Student: The target is heat shock protein HSP20 from Syntrophoarchaeum: MVDLPEEVFTTPPRDPIVDLFLADGEIHVTCELLGVDEESIHVCVKERTLVIHATGGMDIHTREIWLPVPVETDEIKKHYKNGVLEIILKQRSS

The starting nanobody, numbered sequentially along its chain, is: QVQLQESGGGLVQAGGSLRLSCAASGNVSSSNSYGWYRQAPGKEREFVAAIDGYGVILYADSVKGRFTISRDNAKNTVYLQMNSLKPEDTAVYYCASYPDPYWGQGTQVTVSS

A model of the two together, with the target as the first chain:
């Protein structure tokens, strides 16, 4: 089981909203990520896990999101707006 | 969370068909996404098929055209219809949810020549 502990000092603790959907050759992930500095947002993939790390104030936000298929680790697009992080991953060629 | 229970495995002759079921219970909804994976002895677990909460489907190349994933949201059940089975399809088949991964216990599929 992959639980991503995430606490936001300025809001009540809750599980962040994550949506993952498949597209042609891609995986699209959206993650609610409130109270973070956009420039602090770092994403990477370790094996089958998308790792999101960000900071806001004194808080450290880490989220691990398990992926249904392998992805290209060098082609990660991200976009953050209005407290929502969108990540686009490319499925690895089999 | 989510509990997953596979069923439908067994022994089948090459060229035959088998349907696996994965019953999901607990904190489930139609937005849940699921995948089928398999592990043969001495091999790493590999992806077979996935179906997301929007109904979009992905297959591994090795099973395209032979296997069909489907879901019945009223029963919170995911199916894997396996046709034209080959001995190399022999494996323990696992159901898993994503992006929060919960795994079933696995069901053995054995394809004899």
């Amino acid at each position: 089981m992959v639980d991503l502990p995430e606490e936001v000092f300025t809001t009540p603790p809750r599980d962040p909203i994550v949506d993952l959907f498949l597209a042609d050759g891609e995986i699209h992930v959206t993650c609610e990520l409130l109270g973070v500095d956009e420039e602090s947002i770092h994403v990477c993939v370790k094996e089958r896990t998308l790792v999101i790390h960000a900071t806001g104030g004194m808080d450290i936000h880490t989220r691990e999101i398990w992926l249904p298929v392998p992805v290209e680790t060098d082609e990660i697009k991200k976009h953050y707006k209005n407290g929502v992080l969108e990540i686009i991953l490319k499925q690895r060629s089999s | 969370q989510v509990q997953l229970q596979e069923s439908g495995g067994g022994l089948v002759q090459a060229g035959g068909s088998l349907r696996l079921s994965c019953a999901a219970s607990g904190n489930v909804s139609s937005s849940n996404s699921y995948g089928w994976y398999r592990q043969a002895p001495g091999k790493e677990r590999e992806f077979v098929a996935a179906i997301d909460g929007y109904g979009v489907i992905l297959y591994a190349d090795s099973v395209k055209g032979r296997f069909t994933i489907s879901r019945d949201n009223a029963k919170n059940t995911v199916y894997l219809q396996m046709n034209s089975l080959k001995p190399e399809d022999t494996a323990v088949y696992y159901c898993a949810s994503y992006p929060d991964p919960y795994w079933g216990q696995g069901t053995q599929v054995t394809v004899s020549s």

Tutor: All structures and outcomes here are computed predictions, plausible but untested by measurement.

Student: If we introduce V28->I, G53->S, I57->T and P101->D into the nanobody, should we expect it to improve?

Tutor: No, expect a steep decline, with no reliable pose. Of these positions, only P101 in CDR3 holds a steady contact, resting against the target's W66. Putting a charge beside that aromatic ring may be costly, though the other substitutions could contribute. The starting design remains the template, our best so far.

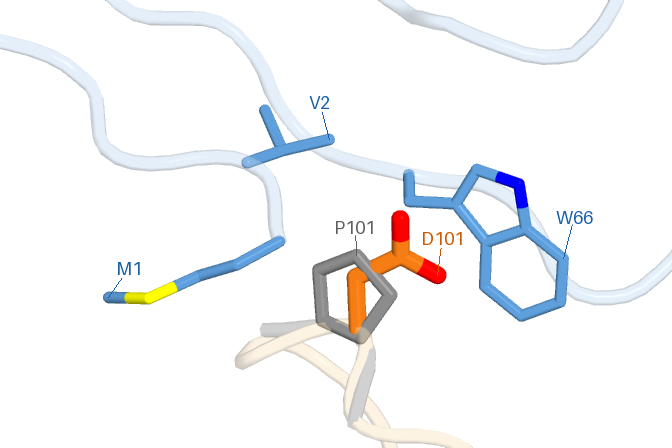
P101->D overlaid on the earlier pose near target M1, V2 and W66, with the old side chain gray, the new one orange and target residues blue. Each close-up shows one of several predicted models, with close polar atoms joined by dashes; the discussion ignores those that don't recur across predictions.

Student: How does a mutant with G53->R, L58->M and Y98->F fare against the template?

Tutor: It is predicted to fare far better, and becomes the template. In CDR2, G53 has no steady partner, whereas R53 forms a salt bridge with target D19. M58 keeps leucine's contacts with target V69 and Q91 and also reaches L22, G25, E26 and I27, plausibly through its longer, flexible chain. F98 in CDR3 keeps tyrosine's contacts with target L20, W66 and P68.

The pose also shifts. Binder Y37 and F47 settle against target P68 and P70 respectively, and binder Y59 gains a backbone hydrogen bond to Q91, while binder Y54 lets go of D19. No single substitution can take the credit.

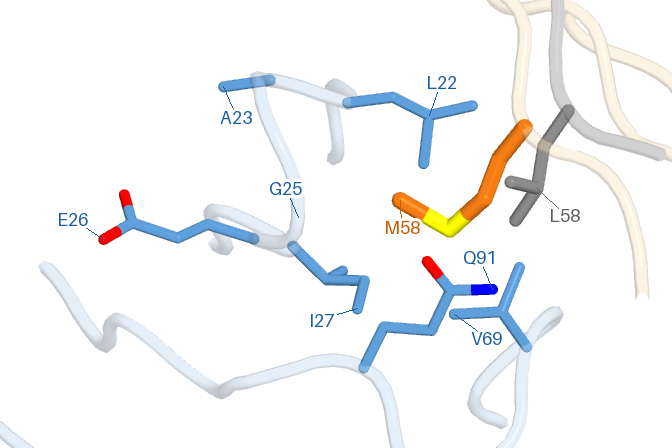
L58->M among target L22, A23, G25, E26, I27, V69 and Q91.

Student: Could S33->G, I57->T and P99->L weaken the interaction?

Tutor: Unlikely; they are predicted to strengthen it, and all are carried forward. L99 lies against target V18 and L20 as proline does, and may suit that hydrophobic patch better. G33 in CDR1 gives up serine's faint touch on target L20, T57 newly grazes target L22, and binder F98 loses target W66. These small changes don't clearly explain the gain.

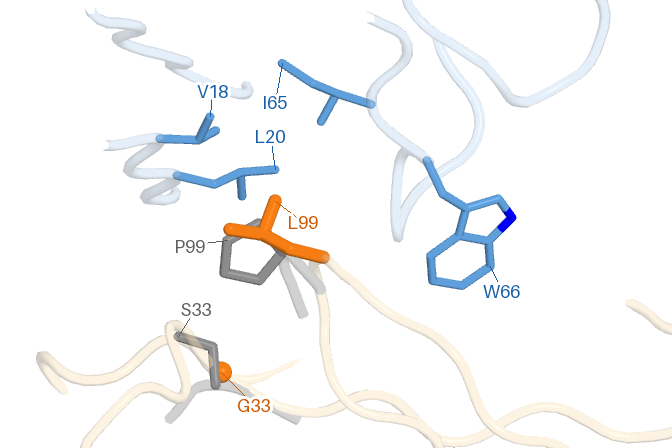
P99->L and S33->G with target V18, L20, I65 and W66.

Student: Do D52->M, V56->M and Y59->Q improve complementarity at the interface?

Tutor: No, predicted binding worsens sharply, so we keep the template. There, D52 hydrogen-bonds to the backbone of target L22, V56 leans on the same residue, and Y59 bonds to target Q91. The mutant docks differently: M52 meets target V51 and E64, M56 meets the region around target C44 to V51, and Q59 finds no steady partner. Methionine cannot replace aspartate's hydrogen bond, which may help fix the original pose.

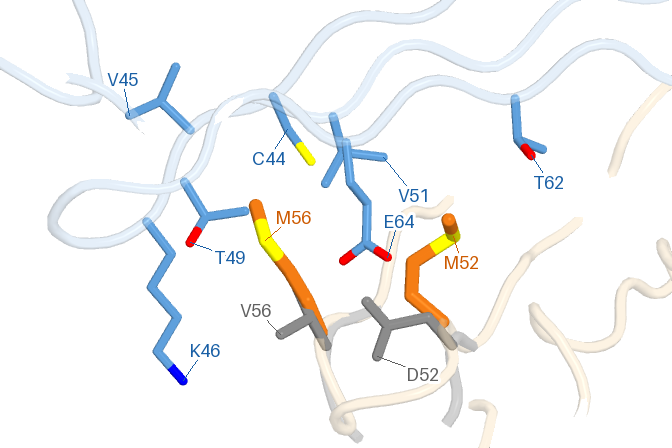
V56->M and D52->M near target C44, V45, K46, T49, V51, T62 and E64, with the old binder overlaid on the new pose.

Student: Should we expect an improvement from N32->Y, M58->L and F98->Y?

Tutor: No, expect a large decline. Y32, like asparagine, only brushes target V18, D19 and L20. L58 loses target G25, E26 and I27, Y98 loses the template's contact with target L22, and binder Y59 no longer bonds to Q91. Tyrosine's hydroxyl may sit poorly among the target's leucines, but the causes can't be separated.

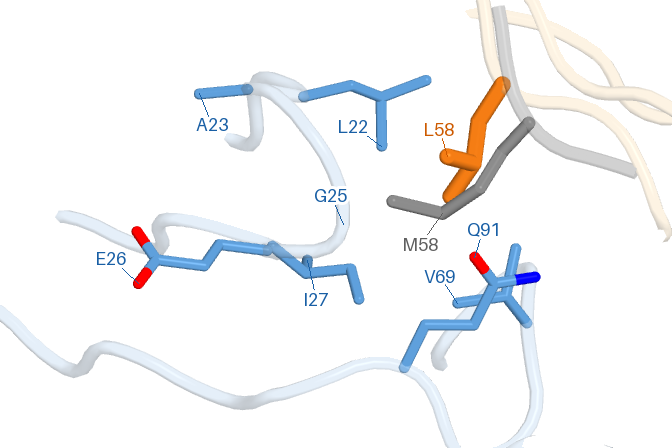
M58->L beside target L22, A23, G25, E26, I27, V69 and Q91.

Student: How does D52->L with R53->H and P101->Y compare with the template?

Tutor: It fares far worse in the prediction, and no dependable pose emerges. Leucine cannot make D52's bond to the target backbone, histidine is shorter than R53 and mostly neutral, making it a poorer partner for target D19, and tyrosine might crowd target W66.

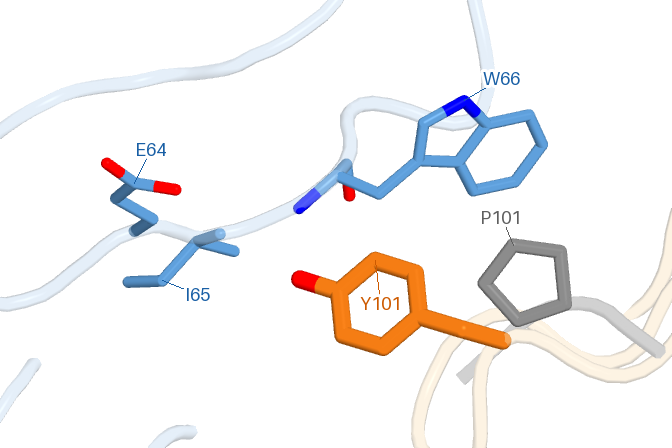
P101->Y overlaid on the earlier pose near target E64, I65 and W66.

Student: Could N32->Y, D52->E and F98->V weaken the interaction?

Tutor: Yes, they likely weaken it greatly, and the pose becomes uncertain. Glutamate keeps D52's charge, but its extra length may misplace the bond to target L22. Valine has less reach than F98 toward target L20, L22 and P68, and Y32 adds bulk where contact is light.

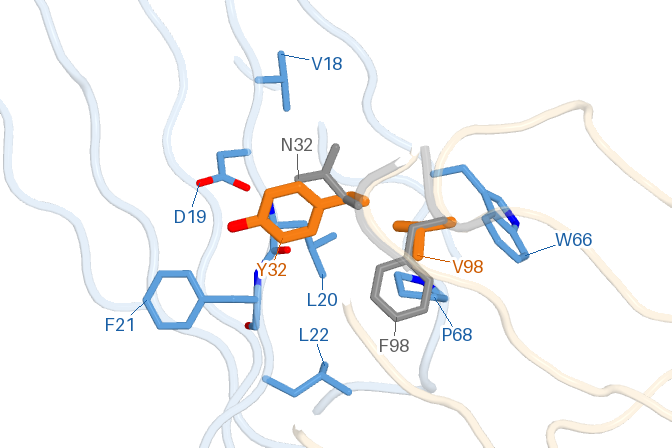
F98->V and N32->Y overlaid on the earlier pose beside target V18 to L22, W66 and P68.

Student: Do N32->L, D52->G and P101->G give a more complementary interface?

Tutor: No, modelled binding is much worse, without a trustworthy pose. The glycines remove the side chains that meet target L22 and W66, and may loosen both loops. L32 replaces a residue that only skims the target, so its role is unclear.

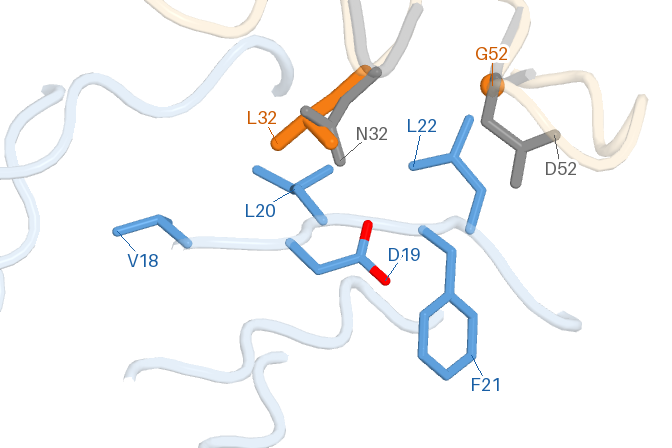
N32->L and D52->G overlaid on the earlier pose beside target V18 to L22.

Student: If we introduce M58->L, F98->Y, L99->P and P101->D, should the binder improve?

Tutor: No, expect a severe decline and no settled pose. The first three restore starting residues at positions facing target V69, P68 and L20. Since the starting design does dock with them, suspicion falls on the charged D101 beside target W66, though that is only an inference.

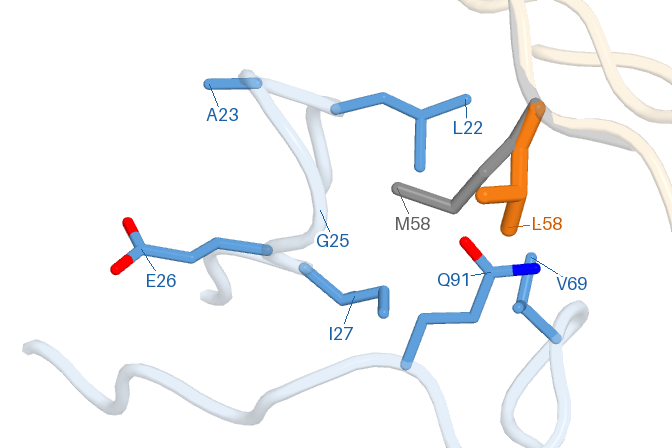
M58->L overlaid on the earlier pose near target L22, G25, I27, V69 and Q91.

Student: How does a mutant carrying N32->I, D52->M, F98->Y and P101->F fare?

Tutor: Far worse than the template, by prediction, with its placement unresolved. Phenylalanine might seem a natural partner for target W66, but it lacks proline's backbone constraint. M52 also forfeits the hydrogen bond to target L22, so any benefit from the ring could be masked.

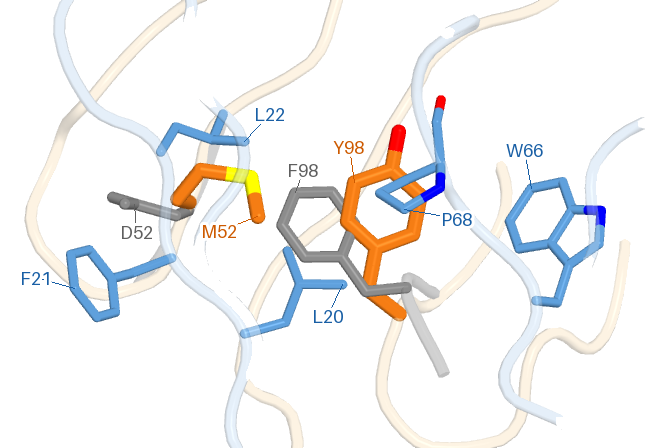
F98->Y and D52->M overlaid on the earlier pose near target L20, F21, L22, W66 and P68.

Student: Could D52->A, Y54->W and F98->P weaken the interaction?

Tutor: Yes, a major weakening is predicted, and no convincing pose remains. Alanine cannot bond to target L22 as aspartate does, and proline removes the ring lying on target L20 and P68. Tryptophan enlarges the residue facing target F21, with an effect we can't isolate.

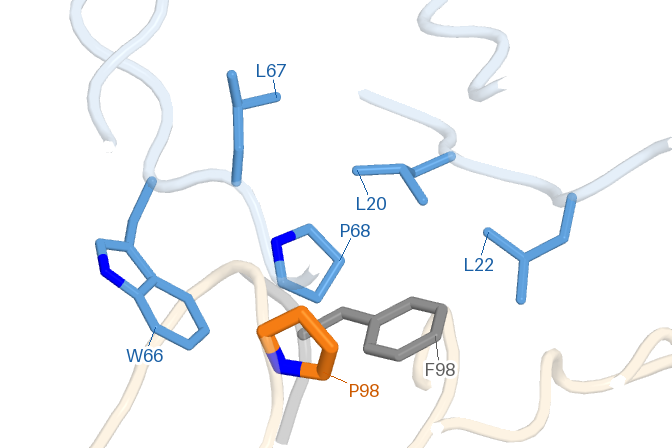
F98->P overlaid on the earlier pose near target L20, L22, W66, L67 and P68.

Student: Do S30->Y, Y54->F, V56->T and D100->T improve complementarity?

Tutor: Yes, predicted binding improves, and this becomes the template. F54 keeps tyrosine's contact with target F21, suggesting that the ring is enough, and T56, shaped like valine, stays against target L22. Positions 30 and 100 have no steady target contact before or after. Removing D100's negative charge might help against an acidic target, but the contacts leave the gain unexplained.

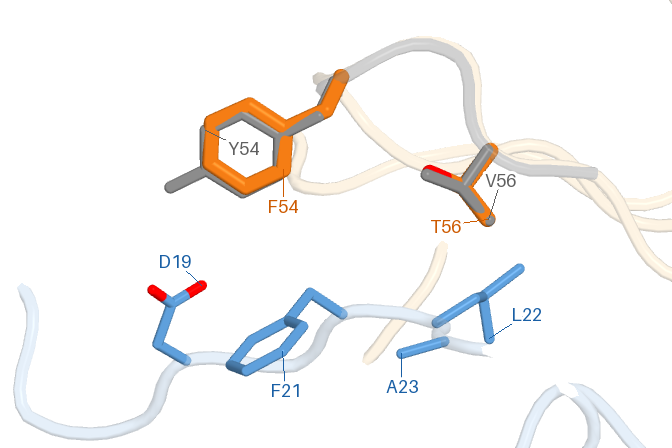
V56->T and Y54->F beside target D19, F21, L22 and A23.

Student: Should we expect R53->Y, M58->T, Y59->I and P101->R to improve the binder?

Tutor: No, expect a large drop, with no credible pose. Tyrosine cannot form R53's salt bridge with target D19, threonine is short for M58's span across target L22, I27 and V69, and arginine brings charge toward target W66. Y59 bonds to target Q91 through its backbone, which isoleucine could in principle still do.

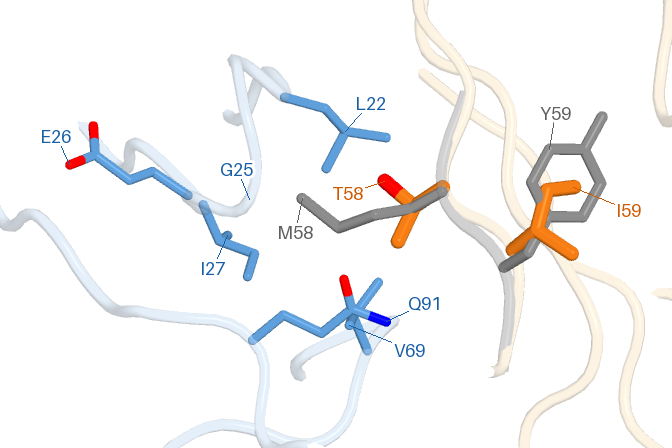
M58->T and Y59->I overlaid on the earlier pose near target L22, G25, E26, I27, V69 and Q91.

Student: How does T56->V with M58->L, F98->R and P101->D fare against the template?

Tutor: It is computed to fare far worse, and its pose is unreliable. V56 and L58 both occur in designs that dock. The likelier culprits are the new charges in CDR3, replacing residues that rest on the largely nonpolar target L20, P68 and W66.

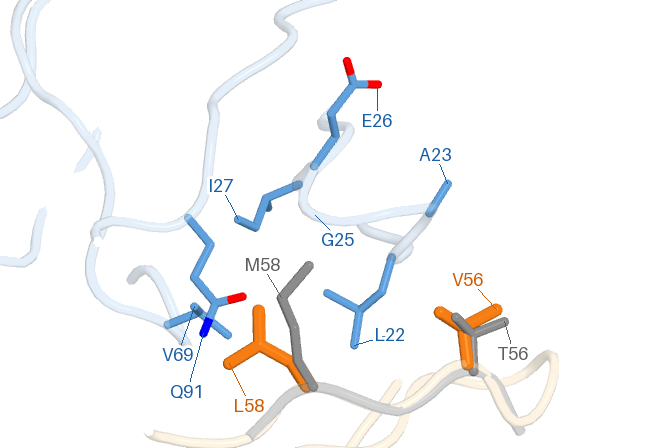
M58->L and T56->V overlaid on the earlier pose near target L22, A23, I27, V69 and Q91.

Student: Could N32->M, I51->W and M58->I weaken the interaction?

Tutor: Yes, very substantially in the model, which cannot place the mutant with any certainty. In the current template N32 hydrogen-bonds to target D19, a role methionine can't fill. I51 only grazes target L22, so a bulky tryptophan may disturb CDR2 itself, and branched isoleucine may fit the hollow by target I27 and V69 less well than M58.

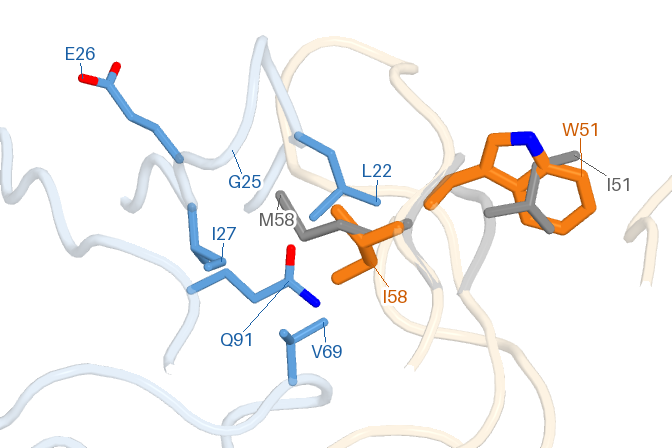
M58->I and I51->W overlaid on the earlier pose near target L22, G25, E26, I27, V69 and Q91.

Student: Do R53->S, M58->L and L99->P improve complementarity?

Tutor: No, predicted binding is essentially unchanged, and the template stays. S53 loses the salt bridge to target D19 and just brushes F21, while binder N32 also releases D19. L58 loses target G25 but holds L22, I27, V69 and Q91. P99 trades target L20 for V18, and binder F98 regains W66, perhaps compensating. So the salt bridge appears dispensable here, and L58 alone is unlikely to explain the earlier declines.

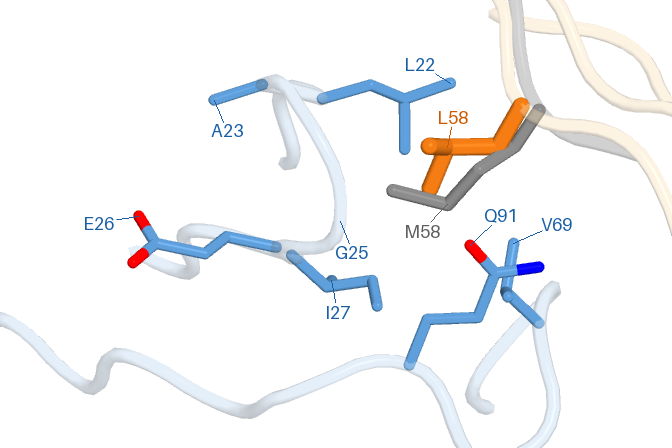
M58->L among target L22, A23, G25, E26, I27, V69 and Q91.

Student: If we introduce Y30->F, N32->S and Y59->L, should we expect an improvement?

Tutor: No, expect no meaningful change, so the template stands. Position 30 still has no steady partner, and S32 drops asparagine's hydrogen bond to target D19 at little apparent cost. L59 preserves the bond to target Q91, as suits an interaction made through the backbone.

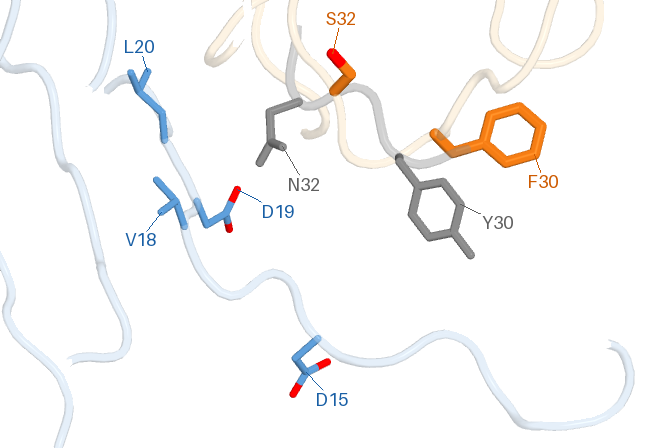
N32->S and Y30->F with target D15, V18, D19 and L20.

Student: Which design is best overall?

Tutor: The one combining S30->Y, S33->G, G53->R, Y54->F, V56->T, I57->T, L58->M, Y98->F, P99->L and D100->T. It is predicted to be far better than the start, with a confidently modelled interface.

Its sequence is: QVQLQESGGGLVQAGGSLRLSCAASGNVSYSNGYGWYRQAPGKEREFVAAIDRFGTTMYADSVKGRFTISRDNAKNTVYLQMNSLKPEDTAVYYCASFLTPYWGQGTQVTVSS

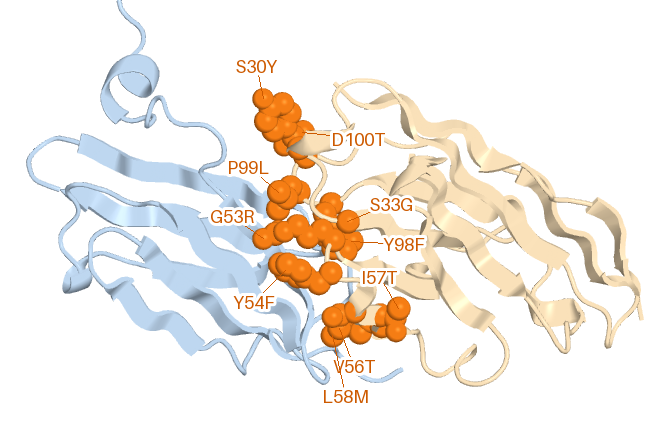
The final complex, with the target pale blue, the binder pale orange and side chains that differ from the start as orange spheres.

Student: What does this target want from a binder?

Tutor: The predictions favor nonpolar cover for its strand residues and neighboring loops. That means phenylalanine at binder 98 against target L20 and P68, leucine at 99 on L20, an aromatic ring at 54 on F21, and valine or threonine at 56 on L22. Position 58 suits methionine, or sometimes leucine, against target I27 and V69. Binder P101 and framework W103 cover target W66, while framework Y37 and F47 hold the target's P68 to P70 loop.

Among polar contacts, they favor keeping binder D52 bonded to the backbone of target L22. Binder Y59 and D61 add bonds to target Q91 and S94, while the links from binder N32 and R53 to target D19 look optional.

They disfavor replacing binder D52 or P101, or putting a small or charged residue at 98. Every such mutant is predicted to be far worse, although each carries other substitutions too.